The target is phosphoribosyl-dephospho-CoA transferase from Bradyrhizobium diazoefficiens.

Target sequence: MTSPCKHGDRPPGRHDLVFVSPAGWRAMLDARDDLAADSLLARWPKMRWPTIRRRALPHEATGVALGLPLPPSAGKKRVALLVEIDHVASVARPPSLQQARAYAPRNWWPTLDRLDGLALRHSVDARVYGSLAWQSLTGLDYVTGRSDLDVLFEFRSETDIDRFVADVAAIETSAPMRLDGELMSADGAAVNWREVHGGASELLVKSIERVVLLDRHQFISGATGS

Starting binder sequence: MTKKEKVEKLEEILQIAISFLESEGEDAEMYKEELIKAVEEFAKEIPEEDAKELVEHGIKLVESEENGFDSDISDKFLKVIIMLLKKYSQ

Folding the sequences together gives this model.
Amino acid sequence: MTSPCKHGDRPPGRHDLVFVSPAGWRAMLDARDDLAADSLLARWPKMRWPTIRRRALPHEATGVALGLPLPPSAGKKRVALLVEIDHVASVARPPSLQQARAYAPRNWWPTLDRLDGLALRHSVDARVYGSLAWQSLTGLDYVTGRSDLDVLFEFRSETDIDRFVADVAAIETSAPMRLDGELMSADGAAVNWREVHGGASELLVKSIERVVLLDRHQFISGATGS
Amino acid sequence: MTKKEKVEKLEEILQIAISFLESEGEDAEMYKEELIKAVEEFAKEIPEEDAKELVEHGIKLVESEENGFDSDISDKFLKVIIMLLKKYSQ
């Protein structure tokens, strides 16, 4: 059975890519002189590159709060954007490990291949976020010698999470980078993989709407879909 | 401080921390300074063991080059705040 909830009519969650319409870009650039003056940012609507969902700040009353990480050559700045819901053209999932591989440093490839194989064995959908994701989406230089590999592991209710994170830890022991990442349930709630591997009985659970502590079992059992 | 006052202060600290992690530029510097001040003032009012945890993770957060909501450093700090919220709510 395929998952029923992978299309652009559901609200964007954490790590979801959000594509802003041409009208949305025009409205933002007309209202924001700082954005209009930035030659790199002017490429976003032209290239049709996505943005990322973020939480609204206390003074952002309406709309969809978005972020846009710029590459290190632009100072590793993130640009805060706010758009009307009607200007969200589409939502997509982050790049897969396979999609991102060609954009990674060559010495990362064995680790990416091992992670892809591990994900397949456990029926986990592995995606990238962070610097490698943005390098793969834009072709710009985001990954540096100090970059983490940030992986989003979307697990299912039948996934043996304890075995999975033990195997992730084993892969990291010979990896050329720090392996960061999150285990995400089908409803978009996520925890850091290291917290789970470390044996915590209560987990910090993050979603677009809230940050809470949940009992380990409660988090895992809550992954049984909507 | 009463338990109710401790909870209210920690909710304030949590909101400042989330705002710091979600902001950039001048806003981020403003929230960083508010966070430092709020943590330091609160630490004087709570048991030493709790204060040590809060301050140590707060320092790591504000000194880190890892900025943003999805880092190990930010997760650890947020977890300390929420665990203390749970502790003082009982």
């Amino acid at each position: 059975m395929t998952s029923p909830c992978k299309h652009g009519d559901r609200p964007p969650g954490r790590h979801d890519l959000v594509f802003v319409s041409p009208a949305g870009w025009r409205a933002m650039l007309d209202a924001r002189d700082d954005l209009a003056a930035d030659s790199l940012l002017a490429r976003w609507p032209k290239m049709r590159w996505p943005t990322i969902r973020r939480r609204a700040l206390p003074h952002e009353a309406t709309g969809v709060a978005l972020g846009l990480p710029l590459p290190p050559s632009a100072g590793k700045k993130r640009v805060a954007l706010l758009v009307e819901i009607d200007h969200v053209a589409s939502v997509a999932r982050p790049p897969s490990l396979q999609q991102a591989r060609a954009y990674a440093p060559r010495n990362w490839w064995p680790t990416l291949d091992r992670l892809d194989g591990l994900a397949l064995r456990h029926s986990v959908d592995a995606r990238v976020y962070g610097s490698l994701a943005w390098q793969s989406l834009t072709g710009l230089d985001y990954v540096t010698g100090r970059s983490d590999l940030d992986v989003l592991f979307e697990f299912r209710s039948e996934t043996d999470i304890d075995r999975f994170v033990a195997d992730v830890a084993a892969i990291e022991t010979s990896a050329p980078m720090r392996l960061d990442g999150e285990l995400m349930s089908a409803d978009g709630a996520a925890v850091n993989w290291r917290e789970v591997h470390g044996g915590a009985s209560e987990l910090l659970v993050k979603s677009i709407e809230r940050v809470v502590l949940l009992d380990r079992h409660q988090f895992i059992s809550g992954a049984t879909g909507s | 401080m009463t338990k109710k006052e401790k909870v209210e202060k920690l909710e304030e600290i949590l909101q400042i921390a989330i705002s710091f992690l979600e902001s950039e530029g001048e806003d981020a510097e403003m929230y960083k300074e508010e966070l430092i001040k709020a943590v330091e003032e609160f630490a004087k009012e709570i048991p030493e063991e709790d204060a040590k945890e809060l301050v140590e993770h707060g320092i790591k957060l504000v000194e880190s080059e890892e900025n943003g909501f999805d880092s190990d450093i930010s997760d650890k700090f947020l977890k300390v705040i929420i665990m203390l919220l749970k502790k003082y709510s009982q």

None of these binders has been made or tested; all structures and outcomes are computed predictions.

True or false: E24S would outperform the starting binder? True, it is predicted to bind better, and it becomes the parent sequence. In a binder loop, E24 forms a salt bridge with target R78. Serine gives that up, rests against target V79 and hydrogen-bonds to the backbone of A80. A short polar side chain may simply fit more easily beside this stretch of the target.

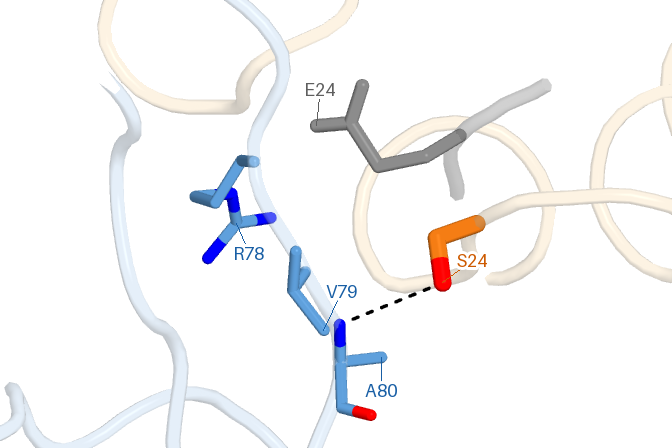
E24S, with the old side chain in gray, the new one in orange, and target R78, V79 and A80 in blue. Here and below, any dashes link polar atoms that lie close in one sampled model; the text goes by what most predictions agree on, which may be fewer bonds.

Would S19M+K86R hurt the binder's grip on the target? Yes, predicted binding weakens, so the parent sequence stays. On helix 1, methionine settles against target L57 and P58, which serine only grazes. On helix 4, arginine keeps lysine's salt bridge to target E202 and adds packing and a backbone hydrogen bond at L213. Binder S24 loses its bond to target A80, but the contacts do not clearly explain the decline.

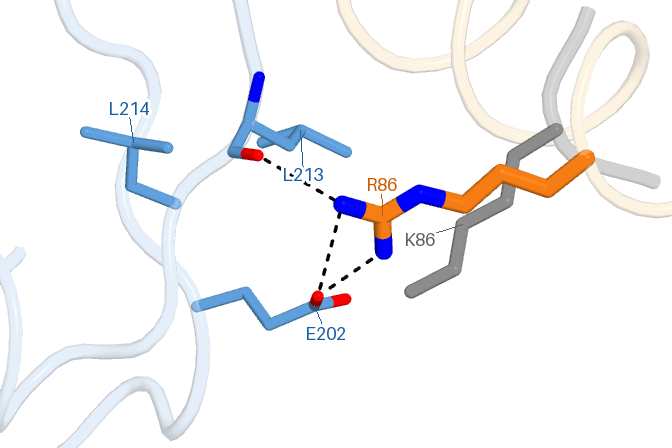
K86R beside target E202, L213 and L214.

What's the binding verdict on D70Y+I82Q? Unfavorable: modelled binding is weaker, and both are dropped. Tyrosine trades the loop aspartate's salt bridge with target R14 for contact with K206 and V211. Glutamine hydrogen-bonds to the backbone of target V211, but packs only against L213, where isoleucine covers V211, V212 and L213. A polar group on that greasy strand could be costly, though either substitution may be responsible.

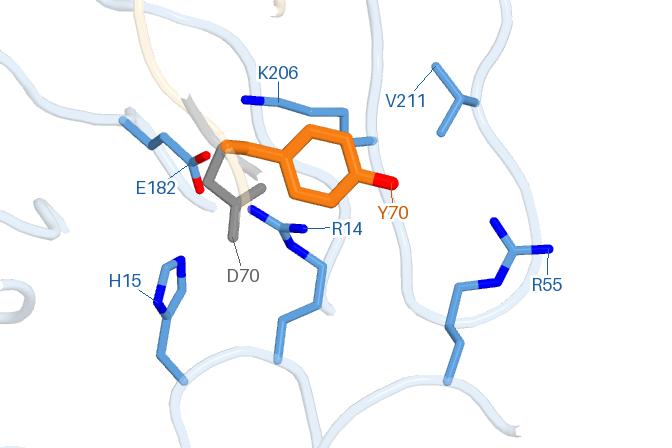
D70Y among target residues including R14, E182, K206 and V211.

True or false: E26D would bind better than the parent sequence? False, the two are predicted to tie, and the parent sequence stands. Neither acid makes a lasting target contact from this spot on helix 2, so shortening the side chain while keeping its charge plausibly matters little here.

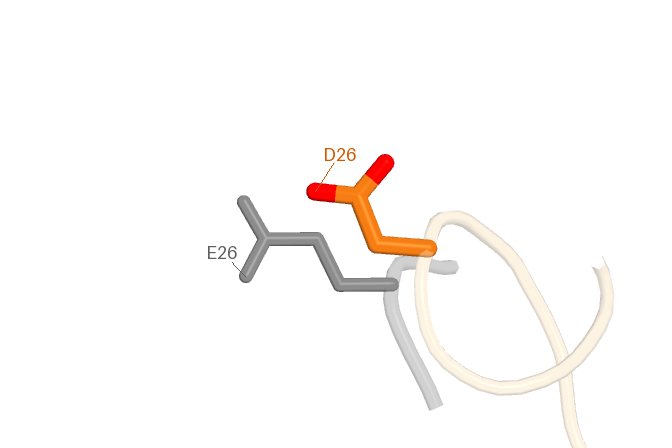
E26D, with no target residue near enough to draw.

Would Y31T+D72K loosen the binder's hold? Yes, computed binding is weaker, and the pair is set aside. Threonine removes a faint touch between helix 2 and target H59. On helix 4, D72 forms a salt bridge with target R178, whereas lysine puts a positive charge beside that arginine. Turning attraction into repulsion is a likely cost, although this round does not isolate it.

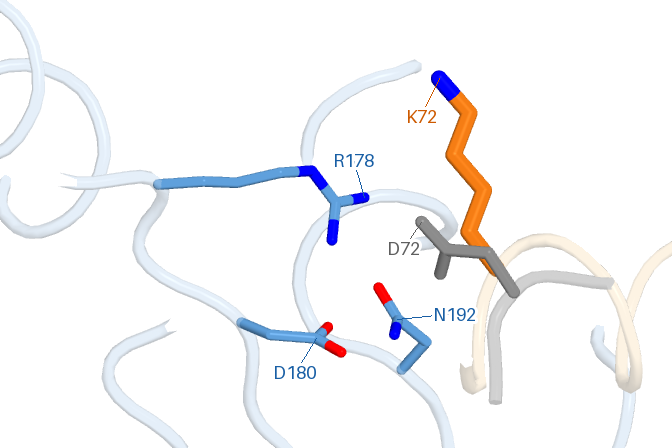
D72K near target R178, D180 and N192.

How does binding fare with S24D+K86R? It is predicted to weaken, so neither is kept. Aspartate leaves serine's partners, target V79 and A80, to lie against K77 and R78 and bond to the R78 backbone. Binder R86 again adds contacts with target L213. Both pairs containing K86R have fallen short, which casts suspicion on it without separating it from its companions.

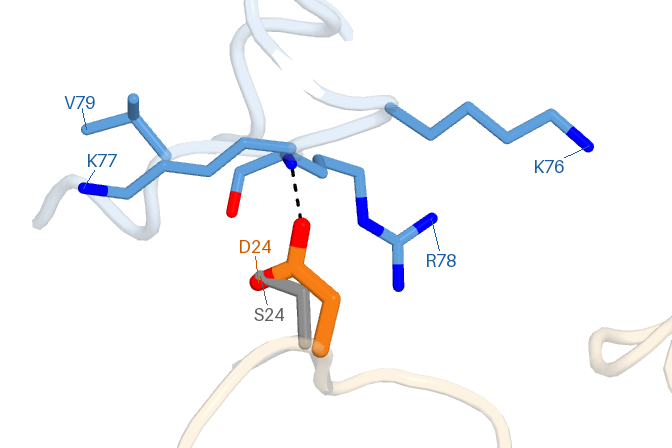
S24D with target K76, K77, R78 and V79, the old binder overlaid on the new pose.

True or false: G25D+I82L would beat the parent sequence? True, and by a large predicted margin, so both carry forward. At the start of helix 2, glycine has no stable partner. Aspartate lies against target K77, forms a salt bridge with R78 and hydrogen-bonds to its backbone, a sensible match of an acid to a basic loop. Leucine covers the same target V211, V212 and L213 as isoleucine. The visible change is at binder position 25, but the gain belongs to the pair.

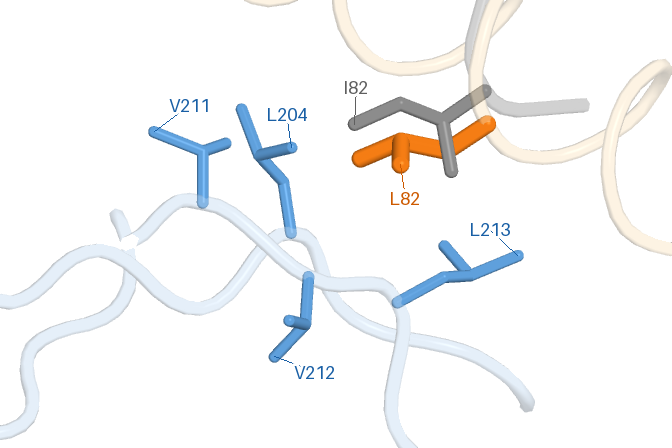
I82L against target L204, V211, V212 and L213.

Would E22D+S71Y hurt the binder's grip? Yes, the prediction is far worse, and the parent sequence remains. Binder E22 holds target R55 through packing, a salt bridge and a bond to its backbone, while binder S71 hydrogen-bonds to target D180. The variant cannot be placed reliably on the target, so its contacts are unknown. Perhaps aspartate is too short, or tyrosine too bulky for serine's space.

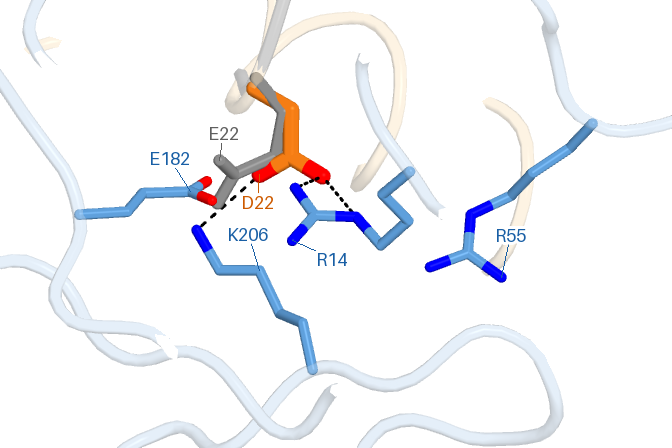
E22D with target R14, R55, E182 and K206, the old binder overlaid on the new pose.

What's the verdict on I18Y+F20S? Indifferent: predicted binding hardly changes, and neither is adopted. On helix 1, tyrosine leans on target V211 just as isoleucine does. Binder S20 bonds through its backbone to target R78, which F20 only brushes, while binder D25 loses its salt bridge to that arginine. These changes may offset each other.

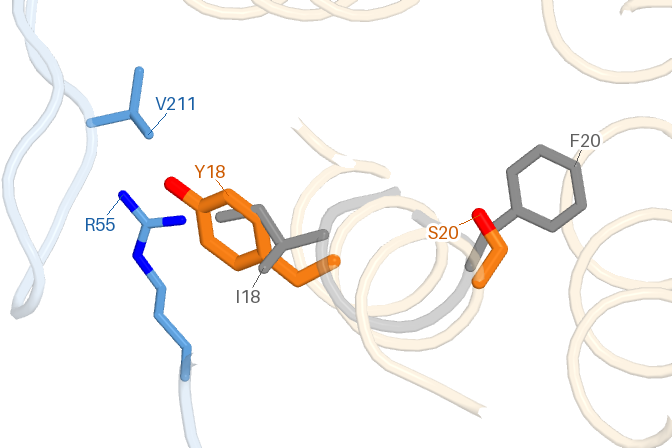
I18Y+F20S near target R55 and V211.

True or false: S23G+E26D would outperform the parent sequence? True, though the predicted gain is slight, and this becomes the new parent sequence. Loop residue S23 scarcely reaches target R78, whereas glycine makes a backbone hydrogen bond to it, perhaps helped by its flexibility. Binder D26 loses the salt bridge that E26 now makes with target K77 and stays near the like charge of target D34. E26D alone was neutral earlier, which hints at a role for glycine, but that was in a different background.

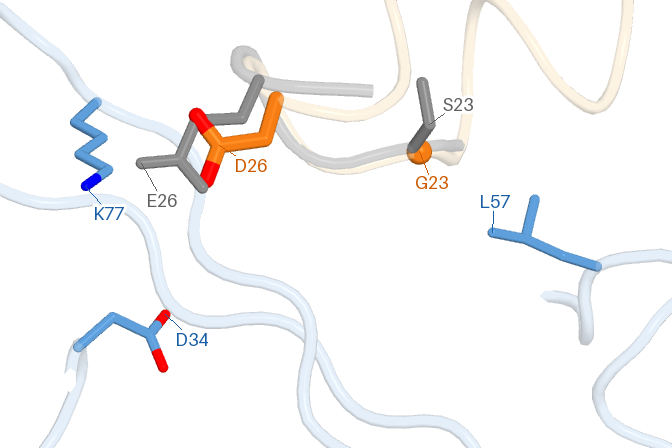
S23G+E26D with target D34, L57 and K77.

Would G68E+L85E weaken the binder's hold? No, it is expected to improve it slightly, and both are kept. Where the loop glycine has no regular contact, glutamate rests against target P69 and R78; even a charged side chain has carbons to pack with. Binder position 85, on helix 4, has no settled partner before or after. The added loop packing may help, but its share is untested.

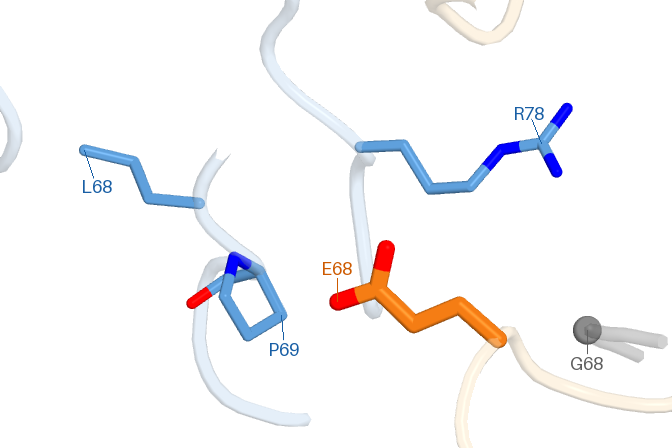
G68E with target L68, P69 and R78, the old binder overlaid on the new pose.

What's the binding verdict on E22Y+D72S? Unfavorable: computed binding falls, and the parent sequence is unchanged. Tyrosine still lies against target R55 but lacks glutamate's salt bridge and its bond to the backbone. Serine only skims target R178, where aspartate forms a salt bridge. Either loss of polar pairing could account for the result.

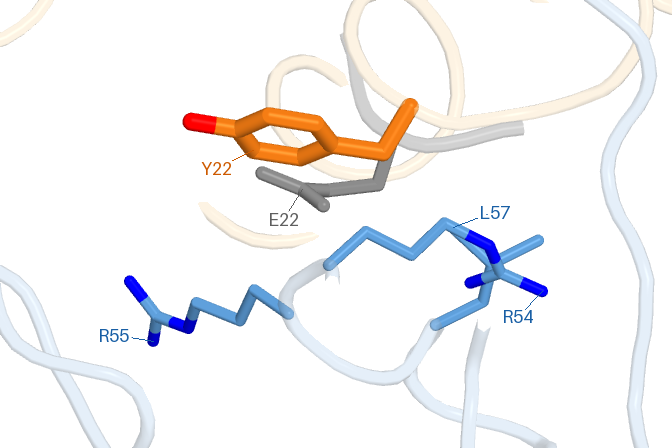
E22Y beside target R54, R55 and L57.

True or false: F69Q+L82I would bind better than the parent sequence? False, the prediction is a tie, so F69 and L82 stay. The loop phenylalanine nestles against target P69, G130, S131 and W134, while glutamine merely grazes D148. Isoleucine keeps leucine's hydrophobic partners. The contacts do not explain why so much aromatic packing can go without a net cost, though a new salt bridge from binder E65 to target R146 might compensate.

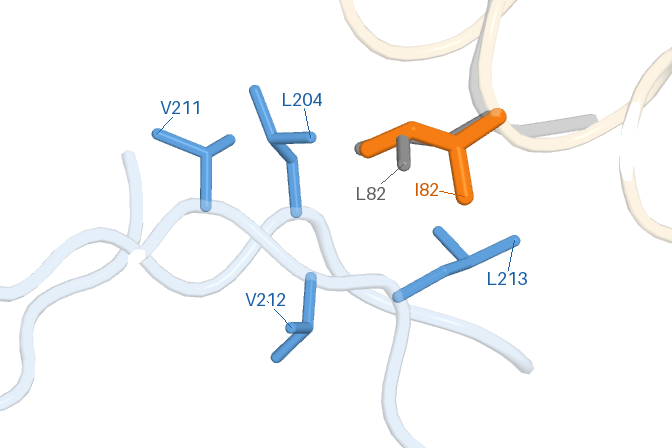
L82I against target L204, V211, V212 and L213.

Would E65M hurt the binder's grip? No, binding is predicted to hold steady, and the substitution is not taken up. In the parent sequence this loop glutamate has no persistent contact, and methionine only just reaches target R78. The position seems too peripheral for the swap to matter.

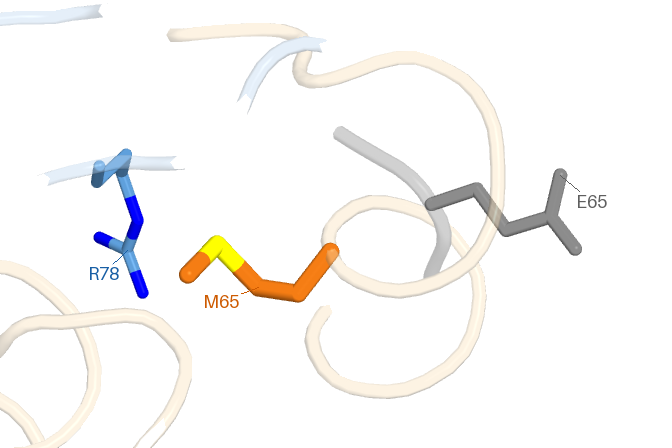
E65M near target R78.

What does E22Q do for binding? Nothing much, by prediction, so E22 remains. Glutamine loses the salt bridge to target R55 but keeps the packing and the bond to its backbone, and also touches R54. This lone substitution suggests that reach and hydrogen bonding matter more here than charge.

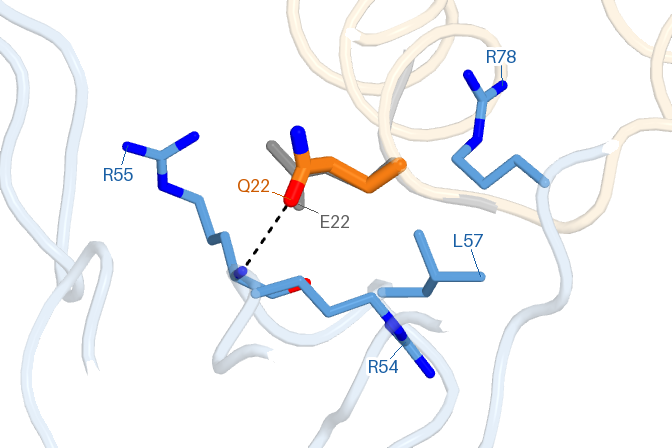
E22Q with target R54, R55, L57 and R78.

True or false: D25W+S71M would outperform the parent sequence? False, it is predicted to underperform and is discarded. Tryptophan exchanges the salt bridge with target R78 for broad packing that includes I52, L68, P69 and V79. Methionine presses against target D180, G181, E182 and N192, a largely polar patch, whereas serine just brushes K206. The binder shifts and its F20 and G23 lose their backbone bonds to target R78, so the added bulk may displace a better fit.

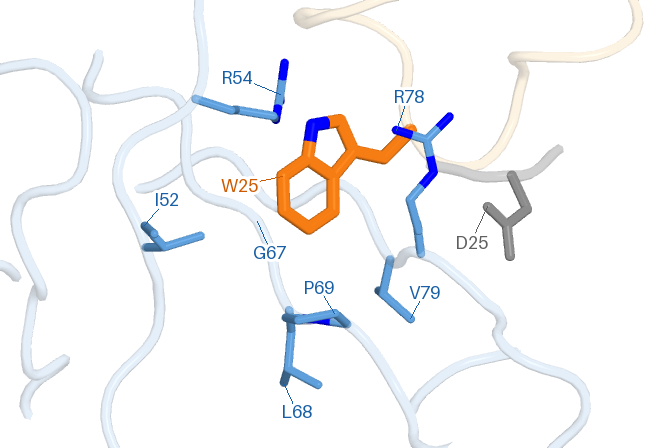
D25W among target residues including I52, L68, P69, R78 and V79, the old binder overlaid on the new pose.

Would E68K+K79N loosen the binder's hold? Yes, modelled binding weakens, and neither carries forward. Binder K68 loses glutamate's packing with target P69 and R78, possibly repelled by the arginine. On helix 4, K79 lies along target E195 and L213, forms a salt bridge with E195 and bonds to the E202 backbone. Asparagine, shorter and uncharged, hardly reaches this patch. Both losses may contribute.

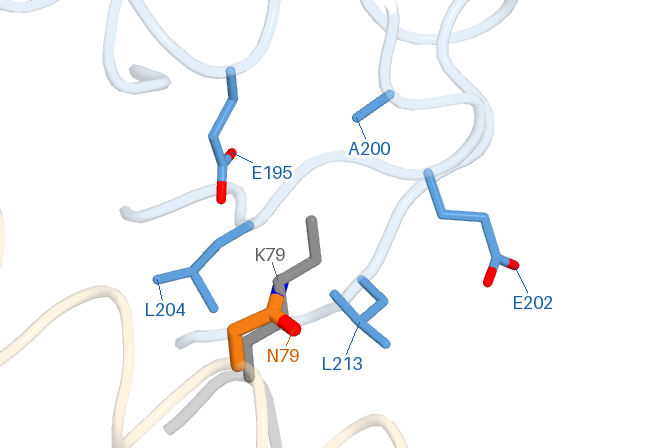
K79N with target E195, A200, E202, L204 and L213.

What's the binding verdict on G23F+L82M? Unfavorable: predicted binding is weaker, so the parent sequence stands. Phenylalanine replaces glycine's backbone bond to target R78 with packing on the same surface that tryptophan reached, and again the binder shifts. Its E22 loses the bond to the backbone of target R55. Methionine keeps target V211 and L213 but swaps V212 for L204. Bulk near this binder loop again looks disruptive, though it is not tested alone.

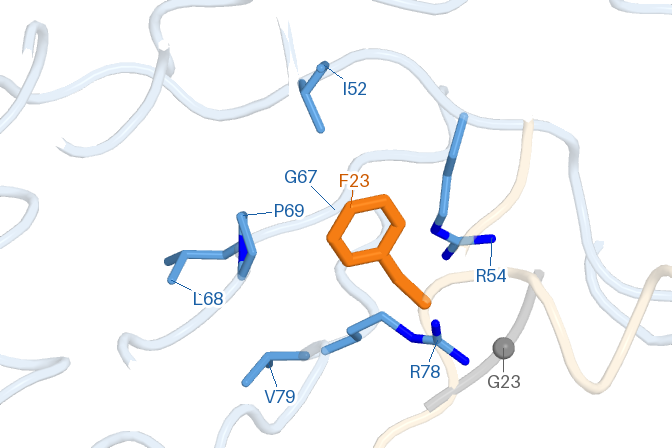
G23F among target residues including I52, R54, L68, P69 and R78.

The best design overall therefore carries S23G+E24S+G25D+E26D+G68E+I82L+L85E. It has a confidently modelled interface and is predicted to bind far better than the start.

Final binder sequence: MTKKEKVEKLEEILQIAISFLEGSDDDAEMYKEELIKAVEEFAKEIPEEDAKELVEHGIKLVESEENEFDSDISDKFLKVILMLEKKYSQ

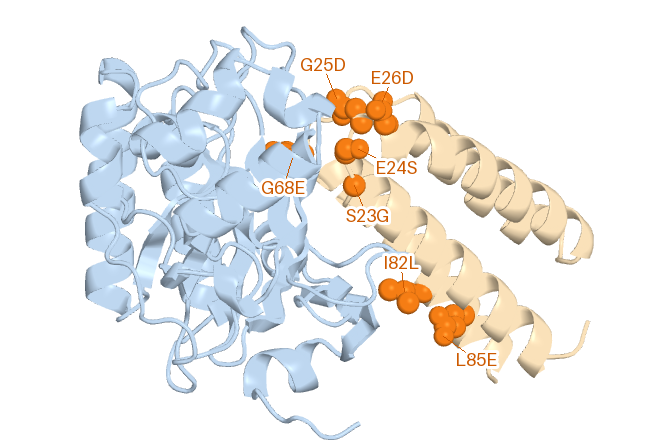
The whole final complex, with the target in pale blue, the binder in pale orange, and side chains that differ from the start as orange spheres.

So what does this target want from a binder? Around target R78, the predictions favor close backbone contact and small side chains. Binder F20, L21 and G23 hydrogen-bond to that arginine through their backbones, D25 supplies an opposite charge, and E68 packs alongside. Serine is preferred to glutamate at binder position 24, the only gain traced to a single substitution. Facing target R55, binder position 22 does well with a long hydrogen-bonding side chain, either glutamate or glutamine.

Along helix 4, the predictions favor a hydrophobic face bordered by matched charges. Binder L78, L82 and M83 cover target L204 and V211 through L213, and isoleucine also appears acceptable at 82. The binder's acids D72 and D75 meet target R178 and K206, while its lysines K79 and K86 meet target E195 and E202. Binder positions 21, 75, 78 and 83 are never varied, so their roles rest on the modelled structure alone.

The warnings all come from paired substitutions and are correspondingly tentative. The predictions disfavor variants with large aromatics at binder positions 23 or 25, bulk at 71, aspartate or tyrosine at 22, no acid at 72, a short neutral residue at 79, a polar one at 82, or arginine at 86. Several of those variants add packing and still bind less well in the models, which favor preserving the close polar fit over covering more surface.